# Tuning a minibinder's interface with an AraC-type domain

The target is an AraC-type arabinose-binding/dimerisation domain-containing protein from an unclassified Rhizobium.

Target sequence: MQSGYVFLSPERQALMAKYEAAERIAVGYAMDYPDGFVSGMHSHPRAQLVYGITGVMRIETEDALFVLPPTKALLLPAGEQHSIAMEGKVAMRELFMDQDIAQAAANEARVMAVSPLLRELIVAICDEPVD

Starting binder: MSRRRRATLAARPLAELLEEALRESGDPDATVPEEALRRVIERAVEIARETGFAFRIRRRRDADGRIRFDVDALPR

The predicted pose of the binder on its target:
């Protein structure tokens, strides 16, 4: 099975494996990507909230293409194949969480508005040490 | 004007571009030509950046078996 992070260095792949194995109910990952970066199709074992504080993201799933401005996030079910492409520099903040927390996307990807409160929560979670 | 109505108006230019690209292909089972799809995506990015709407673009077959696209704008 292809790793969901094959586009990252081996060191970052190992770090992401720690994030995915963490026992917390939600774990955050922060990474800034340049204009034009494309992840390629991949998936994760946990549900994922994909959010960019800046820039626009194009997220391709099996069924749809999403175009997300900085005020929106995409909630992906566990195992959903997707590819992310950056339109402009994107300050990406992702959350990985158990599927029971991500009930809104139980069957399909769902766009969520990101309020200022939710933005601050996402950032705070991403700032927490994984260990 | 309601947020739902503004979202519908924001999606209209994208739907029109997709429909025009399908007509120009001449193929009833058409995949939208790569260049036309690129233009639709570029326009979607411009609108999303300007308005804060997200867009979802889905492909489907209609009752006649032709490829169509649904474009949904998701408001603030």
């Amino acid at each position: 099975m292809q790793s969901g992070y094959v586009f990252l260095s081996p060191e970052r792949q190992a770090l992401m494996a720690k994030y995915e194995a963490a026992e917390r109910i939600a774990v955050g990952y922060a990474m800034d990507y340049p204009d034009g970066f494309v992840s390629g199709m991949h998936s994760h074992p946990r549900a994922q909230l994909v959010y960019g504080i800046t820039g626009v993201m194009r997220i391709e799933t099996e069924d749809a293409l999403f175009v997300l401005p900085p005020t929106k996030a995409l909630l992906l079910p566990a195992g959903e194949q997707h590819s992310i492409a950056m339109e402009g520099k994107v300050a990406m903040r992702e959350l990985f969480m158990d599927q029971d927390i991500a009930q809104a996307a139980a069957n399909e990807a769902r766009v969520m508005a990101v309020s200022p409160l939710l933005r601050e929560l996402i950032v705070a979670i991403c700032d927490e040490p994984v260990d | 004007m309601s947020r739902r109505r503004r979202a519908t108006l924001a999606a209209r230019p994208l739907a029109e571009l997709l429909e025009e690209a399908l007509r120009e292909s001449g193929d009833p089972d058409a995949t939208v030509p790569e260049e036309a799809l690129r233009r639709v995506i570029e326009r979607a990015v411009e609108i999303a950046r300007e308005t804060g709407f997200a867009f979802r673009i889905r492909r489907r077959r209609d009752a006649d078996g032709r490829i169509r696209f649904d474009v949904d704008a998701l408001p603030r």

All structures and changes in binding described here are predicted by computation, and none has been measured.

## The second helix and the loops

The first variant, S25T/V45R, is predicted to bind more weakly than the starting binder, which stays as the template, the best design so far. In the binder's second helix, V45 rests against target V56 and E87. Arginine keeps both contacts and adds a salt bridge to E87, but binder R49 loses its hold on the same two residues, which may outweigh the gain. Position 25, in the first helix, makes no lasting target contact either way.

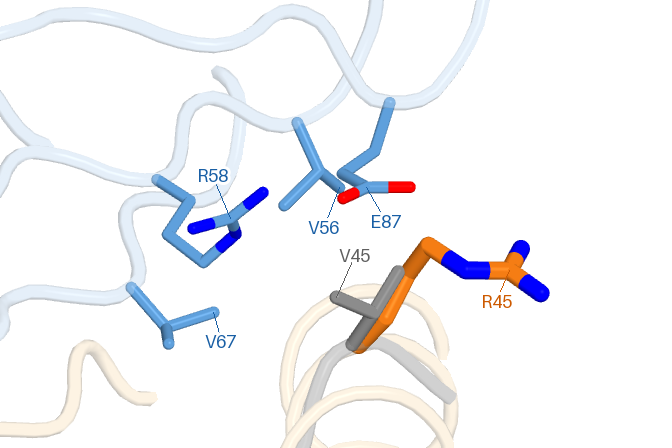
V45R near target V56, R58, V67 and E87, with the old side chain in gray, the new one in orange and target residues in blue. The close-ups each come from a single predicted structure, whose polar contacts are dashed; the text follows the consensus of the predictions, so the two can differ.

With R76G, predicted binding is essentially unchanged, and the template is kept. The binder's terminal residue only grazes target K72 and A113, as arginine or as glycine, so the long side chain seems to contribute little.

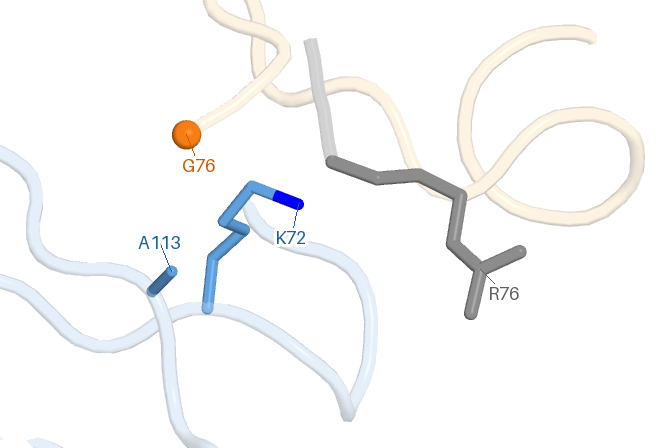
R76G beside target K72 and A113, with the old binder laid onto the new pose.

R49L/D64R/P75N is favored by the calculation and becomes the template. In the second helix, leucine gives up the hydrogen bond from R49 to the backbone of target E87 but still meets target V56, a natural partner for a nonpolar side chain. In the binder's tail, N75 both hydrogen-bonds to target K72 and lies against it, where proline offered a backbone hydrogen bond. Binder A54 also gains contact with target V111, while loop position 64 has no stable partner before or after. The benefit cannot be assigned to any one substitution.

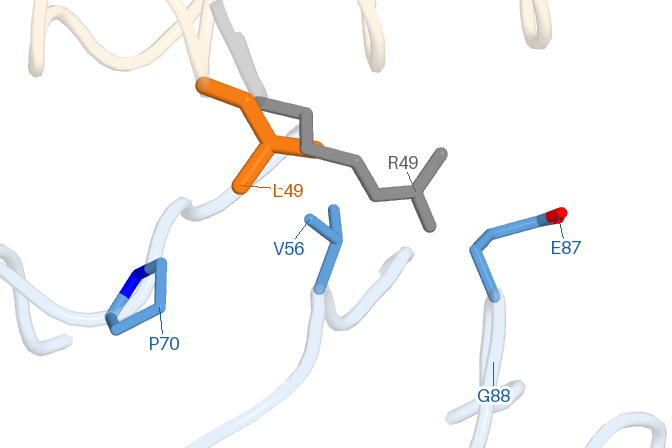
R49L with target V56, P70, E87 and G88.

Predicted binding is greatly reduced by I41R/A48R/L49I. In the template, these second-helix residues touch target R58, P69 and V56, respectively. The variant cannot be placed reliably on the target, so its contacts are unknown. Plausibly, an arginine at 41 is repelled by target R58, or one at 48 is too large for the space beside P69.

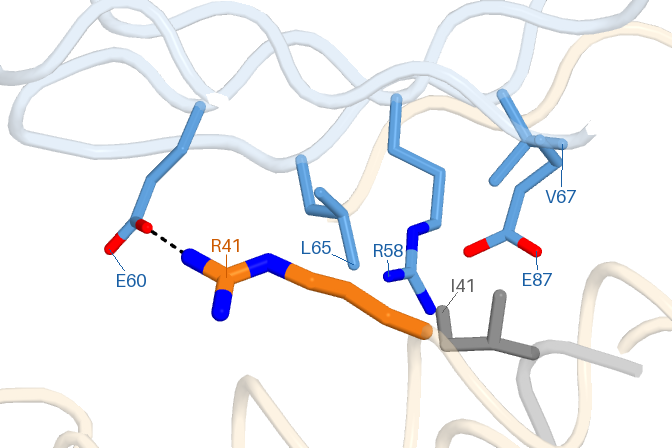
I41R with target R58, E60, L65, V67 and E87.

## The strands and the neighboring helix face

The calculation disfavors L74E. On the binder's second strand, L74 makes a hydrophobic contact with target V111. Glutamate loses it and only brushes target K72, without forming a salt bridge, and binder I57 stops packing against target L65. This suggests that a nearby opposite charge is a poor replacement for an established nonpolar contact.

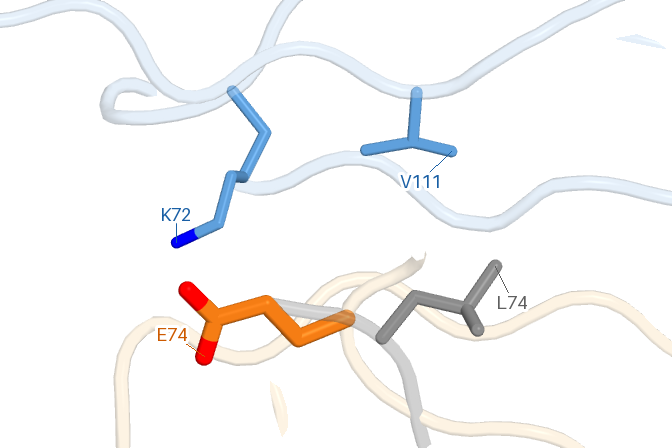
L74E with target K72 and V111.

R58F, on the binder's first strand, is predicted to bind more weakly than the template. Both side chains lie against target A64, so the contacts do not explain the loss. Arginine may simply be better suited to a site next to the acidic target D63.

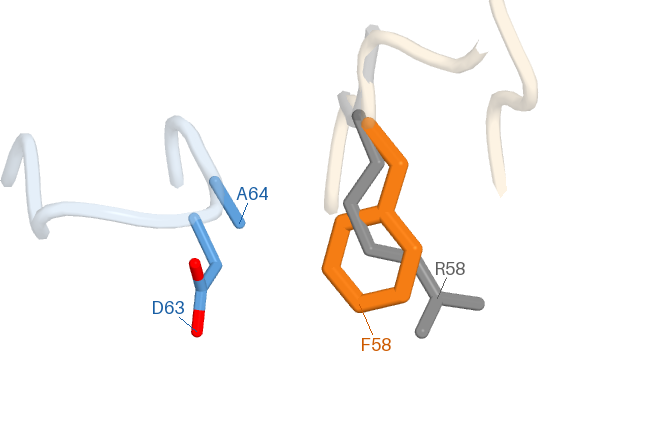
Binder R58F with target D63 and A64.

For A54W/R56L/R76F, predicted binding falls sharply. On the first strand, A54 sits against target L68, K72 and V111, and tryptophan reaches F66 as well. Leucine at 56 keeps the arginine's contact with target F66 but loses A64, while residue 76 remains peripheral. Elsewhere, binder F55 gains packing against target V67, and binder L74 loses target V111. The bulky tryptophan may crowd L74 away, although its effect is not isolated.

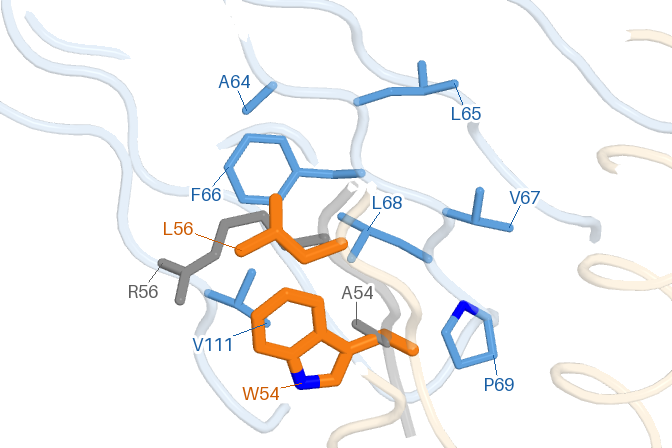
A54W and R56L with target A64, L65, F66, V67, L68, P69 and V111.

L49F/A54K/I57V is strongly disfavored by the calculation, and no dependable arrangement of the complex emerges. In the template, L49 covers target V56, and I57 both pairs its backbone with target L65 and packs against it. One suspect is the lysine at 54, which brings length and positive charge to a site bordered by target L68, V111 and the positive K72. The larger residue at 49 or the shorter one at 57 could also contribute.

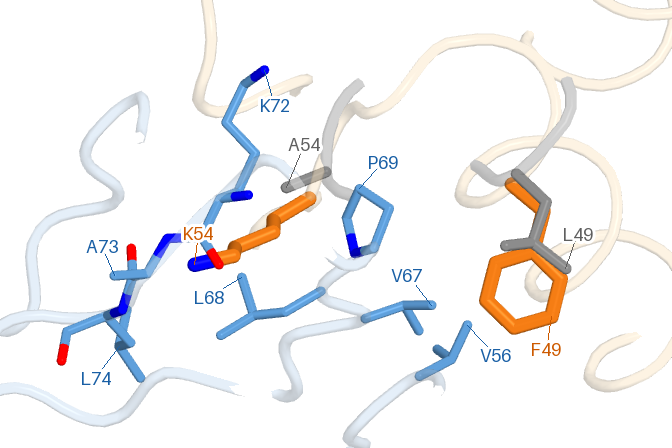
L49F and A54K, with the variant laid onto the template's pose, among target V56, V67, L68, P69, K72, A73 and L74.

A48F/R58K is predicted to bind far more weakly. The template's A48 meets target P69 and its R58 meets target A64, but the variant's position is too uncertain to assign contacts. Since lysine preserves the charge at 58, the jump from a methyl group to an aromatic ring at 48 seems the likelier cause.

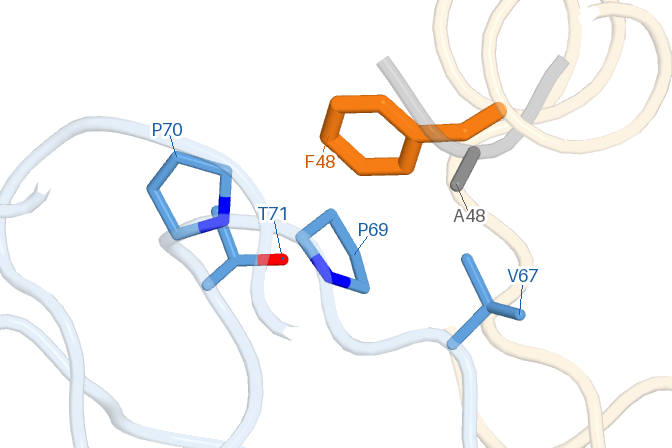
A48F with target V67, P69, P70 and T71.

## Around the target's P69–K72 segment

With L49N/F53L/R76L, predicted binding is much reduced. The polar asparagine hardly reaches target V56, which L49 covers, and loop residue 53 stays at the fringe near target P69. Leucine at 76 settles against target V111 and M112, and binder F55 gains packing with target V67. However, binder A54 loses V111, and binder N75 loses its hydrogen bond to target K72. The new contacts apparently fail to make up for the old ones.

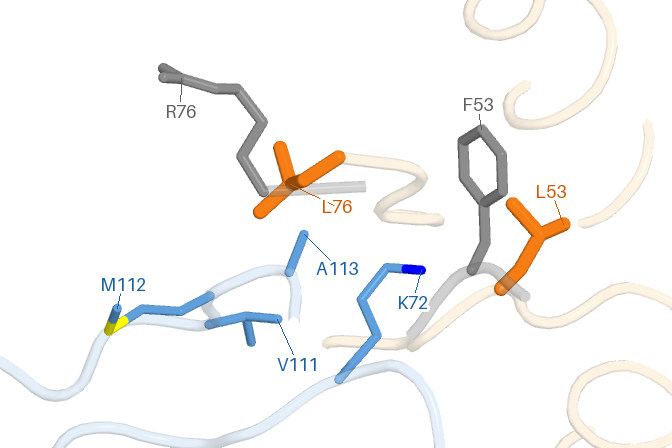
R76L and F53L with target K72, V111, M112 and A113.

F55Y leaves predicted binding about the same and is not carried forward. This first-strand residue hydrogen-bonds to target V67 backbone to backbone, a pairing that tyrosine preserves and that presumably has little use for an added hydroxyl.

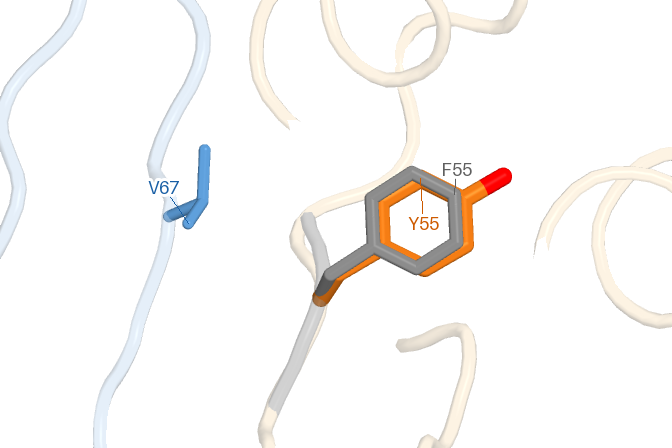
F55Y with target V67.

The calculation heavily disfavors A48M/R56Y/N75Y. In the template, A48 touches target P69, R56 lies along target A64 and F66, and N75 bonds to target K72. The variant yields no trustworthy model of the complex to compare. Like arginine and phenylalanine before it, methionine at 48 accompanies a large loss, which suggests limited room there, though each comes with other substitutions.

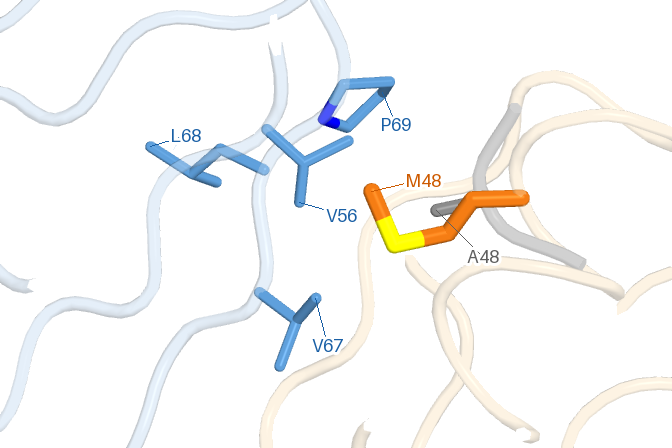
A48M with target V56, V67, L68 and P69.

F53K/L74F is predicted to bind much more weakly than the template. Lysine at 53 only skims target V67 and P69, and phenylalanine at 74 keeps the leucine's contact with target V111. Yet binder A54 loses V111, and the hydrogen bond between binder N75 and target K72 disappears, perhaps because the ring displaces its neighbors.

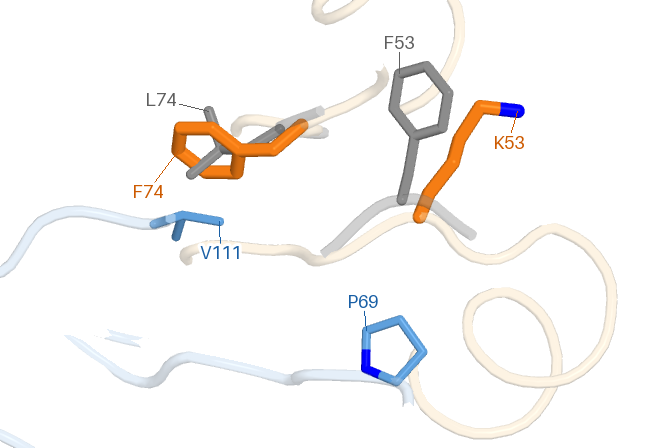
L74F and F53K with target P69 and V111.

## The surfaces facing target R58 and V111

Predicted binding is improved by R38E, and this variant becomes the template. R38, in the second helix, has no persistent partner on the target, whereas glutamate forms a salt bridge with target R58. It also comes close to the negative target E87, but the attraction appears to outweigh that repulsion. Because the substitution is made alone, the gain can be credited to it.

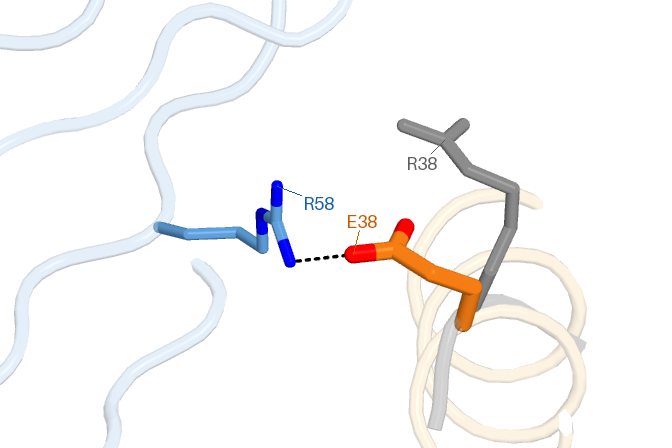
R38E with target R58.

L74F on its own is disfavored against the new template. The ring still meets target V111, and binder A44 gains contact with target V67. As before, binder A54 loses V111 and binder N75 loses its hydrogen bond to target K72, and here binder I57 also loses its packing against target L65. The recurrence without F53K points to phenylalanine as the source of the disturbance, so position 74 seems to need a particular shape as well as hydrophobicity.

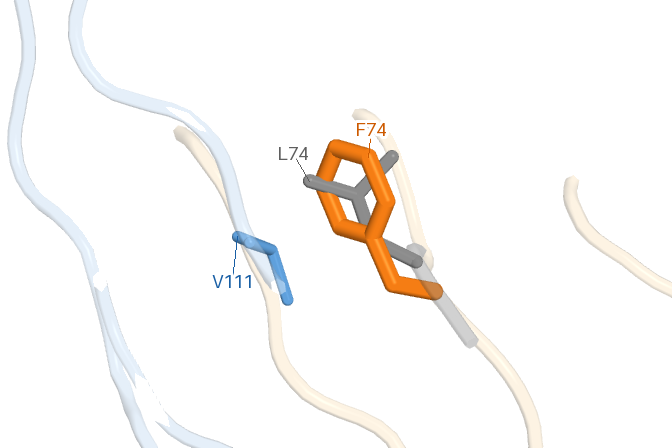
L74F with target V111.

V45Q/R76G is predicted to bind more tightly and takes over as the template. Glutamine keeps the valine's contacts with target V56 and E87, extends to V67 and hydrogen-bonds to target R58. Glycine at 76 makes only glancing contacts, as arginine does. Since R76G alone is neutral in the starting binder, V45Q is the likelier contributor, though it is not tested separately. Unlike the arginine tried at 45, a neutral amide can engage target R58 without bringing like charges together.

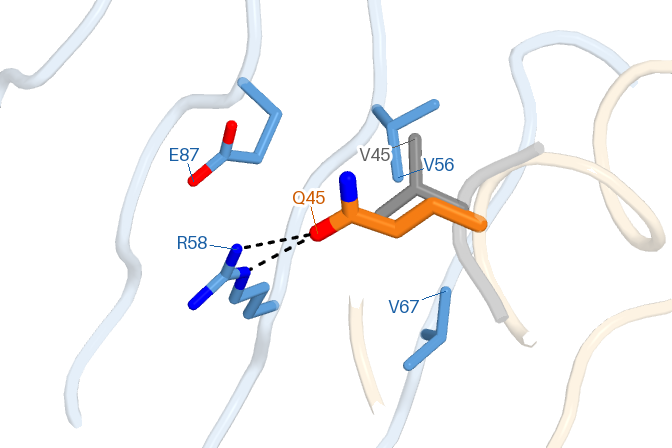
V45Q with target V56, R58, V67 and E87.

## The whole interface

The best design overall carries R38E/V45Q/R49L/D64R/P75N/R76G. It is predicted to bind far more tightly than the starting binder, and its interface is modelled with confidence.

Final binder: MSRRRRATLAARPLAELLEEALRESGDPDATVPEEALERVIERAQEIALETGFAFRIRRRRDARGRIRFDVDALNG

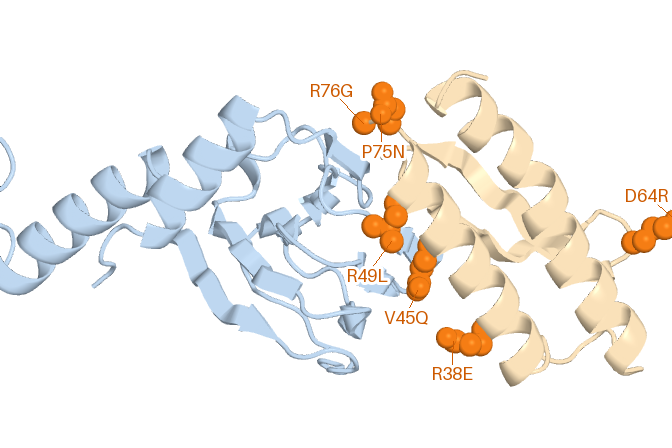
The final complex, with the target in pale blue, the binder in pale orange and the side chains that differ from the start as orange spheres.

The predictions favor a binder that pairs a strand with the target's own. The backbones of binder F55 and I57 bond to target V67 and L65, while the arginines at binder 56 and 58 lie over target A64, the former also reaching F66. The backbone of binder G52 holds target T71 and K72. Around this core, the favored side chains are aliphatic and modest in size: binder I41 against target R58 and L65, A48 against P69, L49 against V56, and A54 and L74 together against V111.

The favored polar groups have specific partners. A glutamate at binder 38 and a glutamine at 45 both engage target R58, and an asparagine at binder 75 engages target K72. Binder position 55 tolerates tyrosine, and 76 needs no side chain.

The predictions argue against glutamate or phenylalanine at binder 74 and phenylalanine at 58. Less certainly, because the evidence comes from combined substitutions, they also argue against large residues at 48 and 54, arginine at 41 or 45, and replacing L49 or F53. On this target, a new contact tends to be favored only when the neighboring ones survive.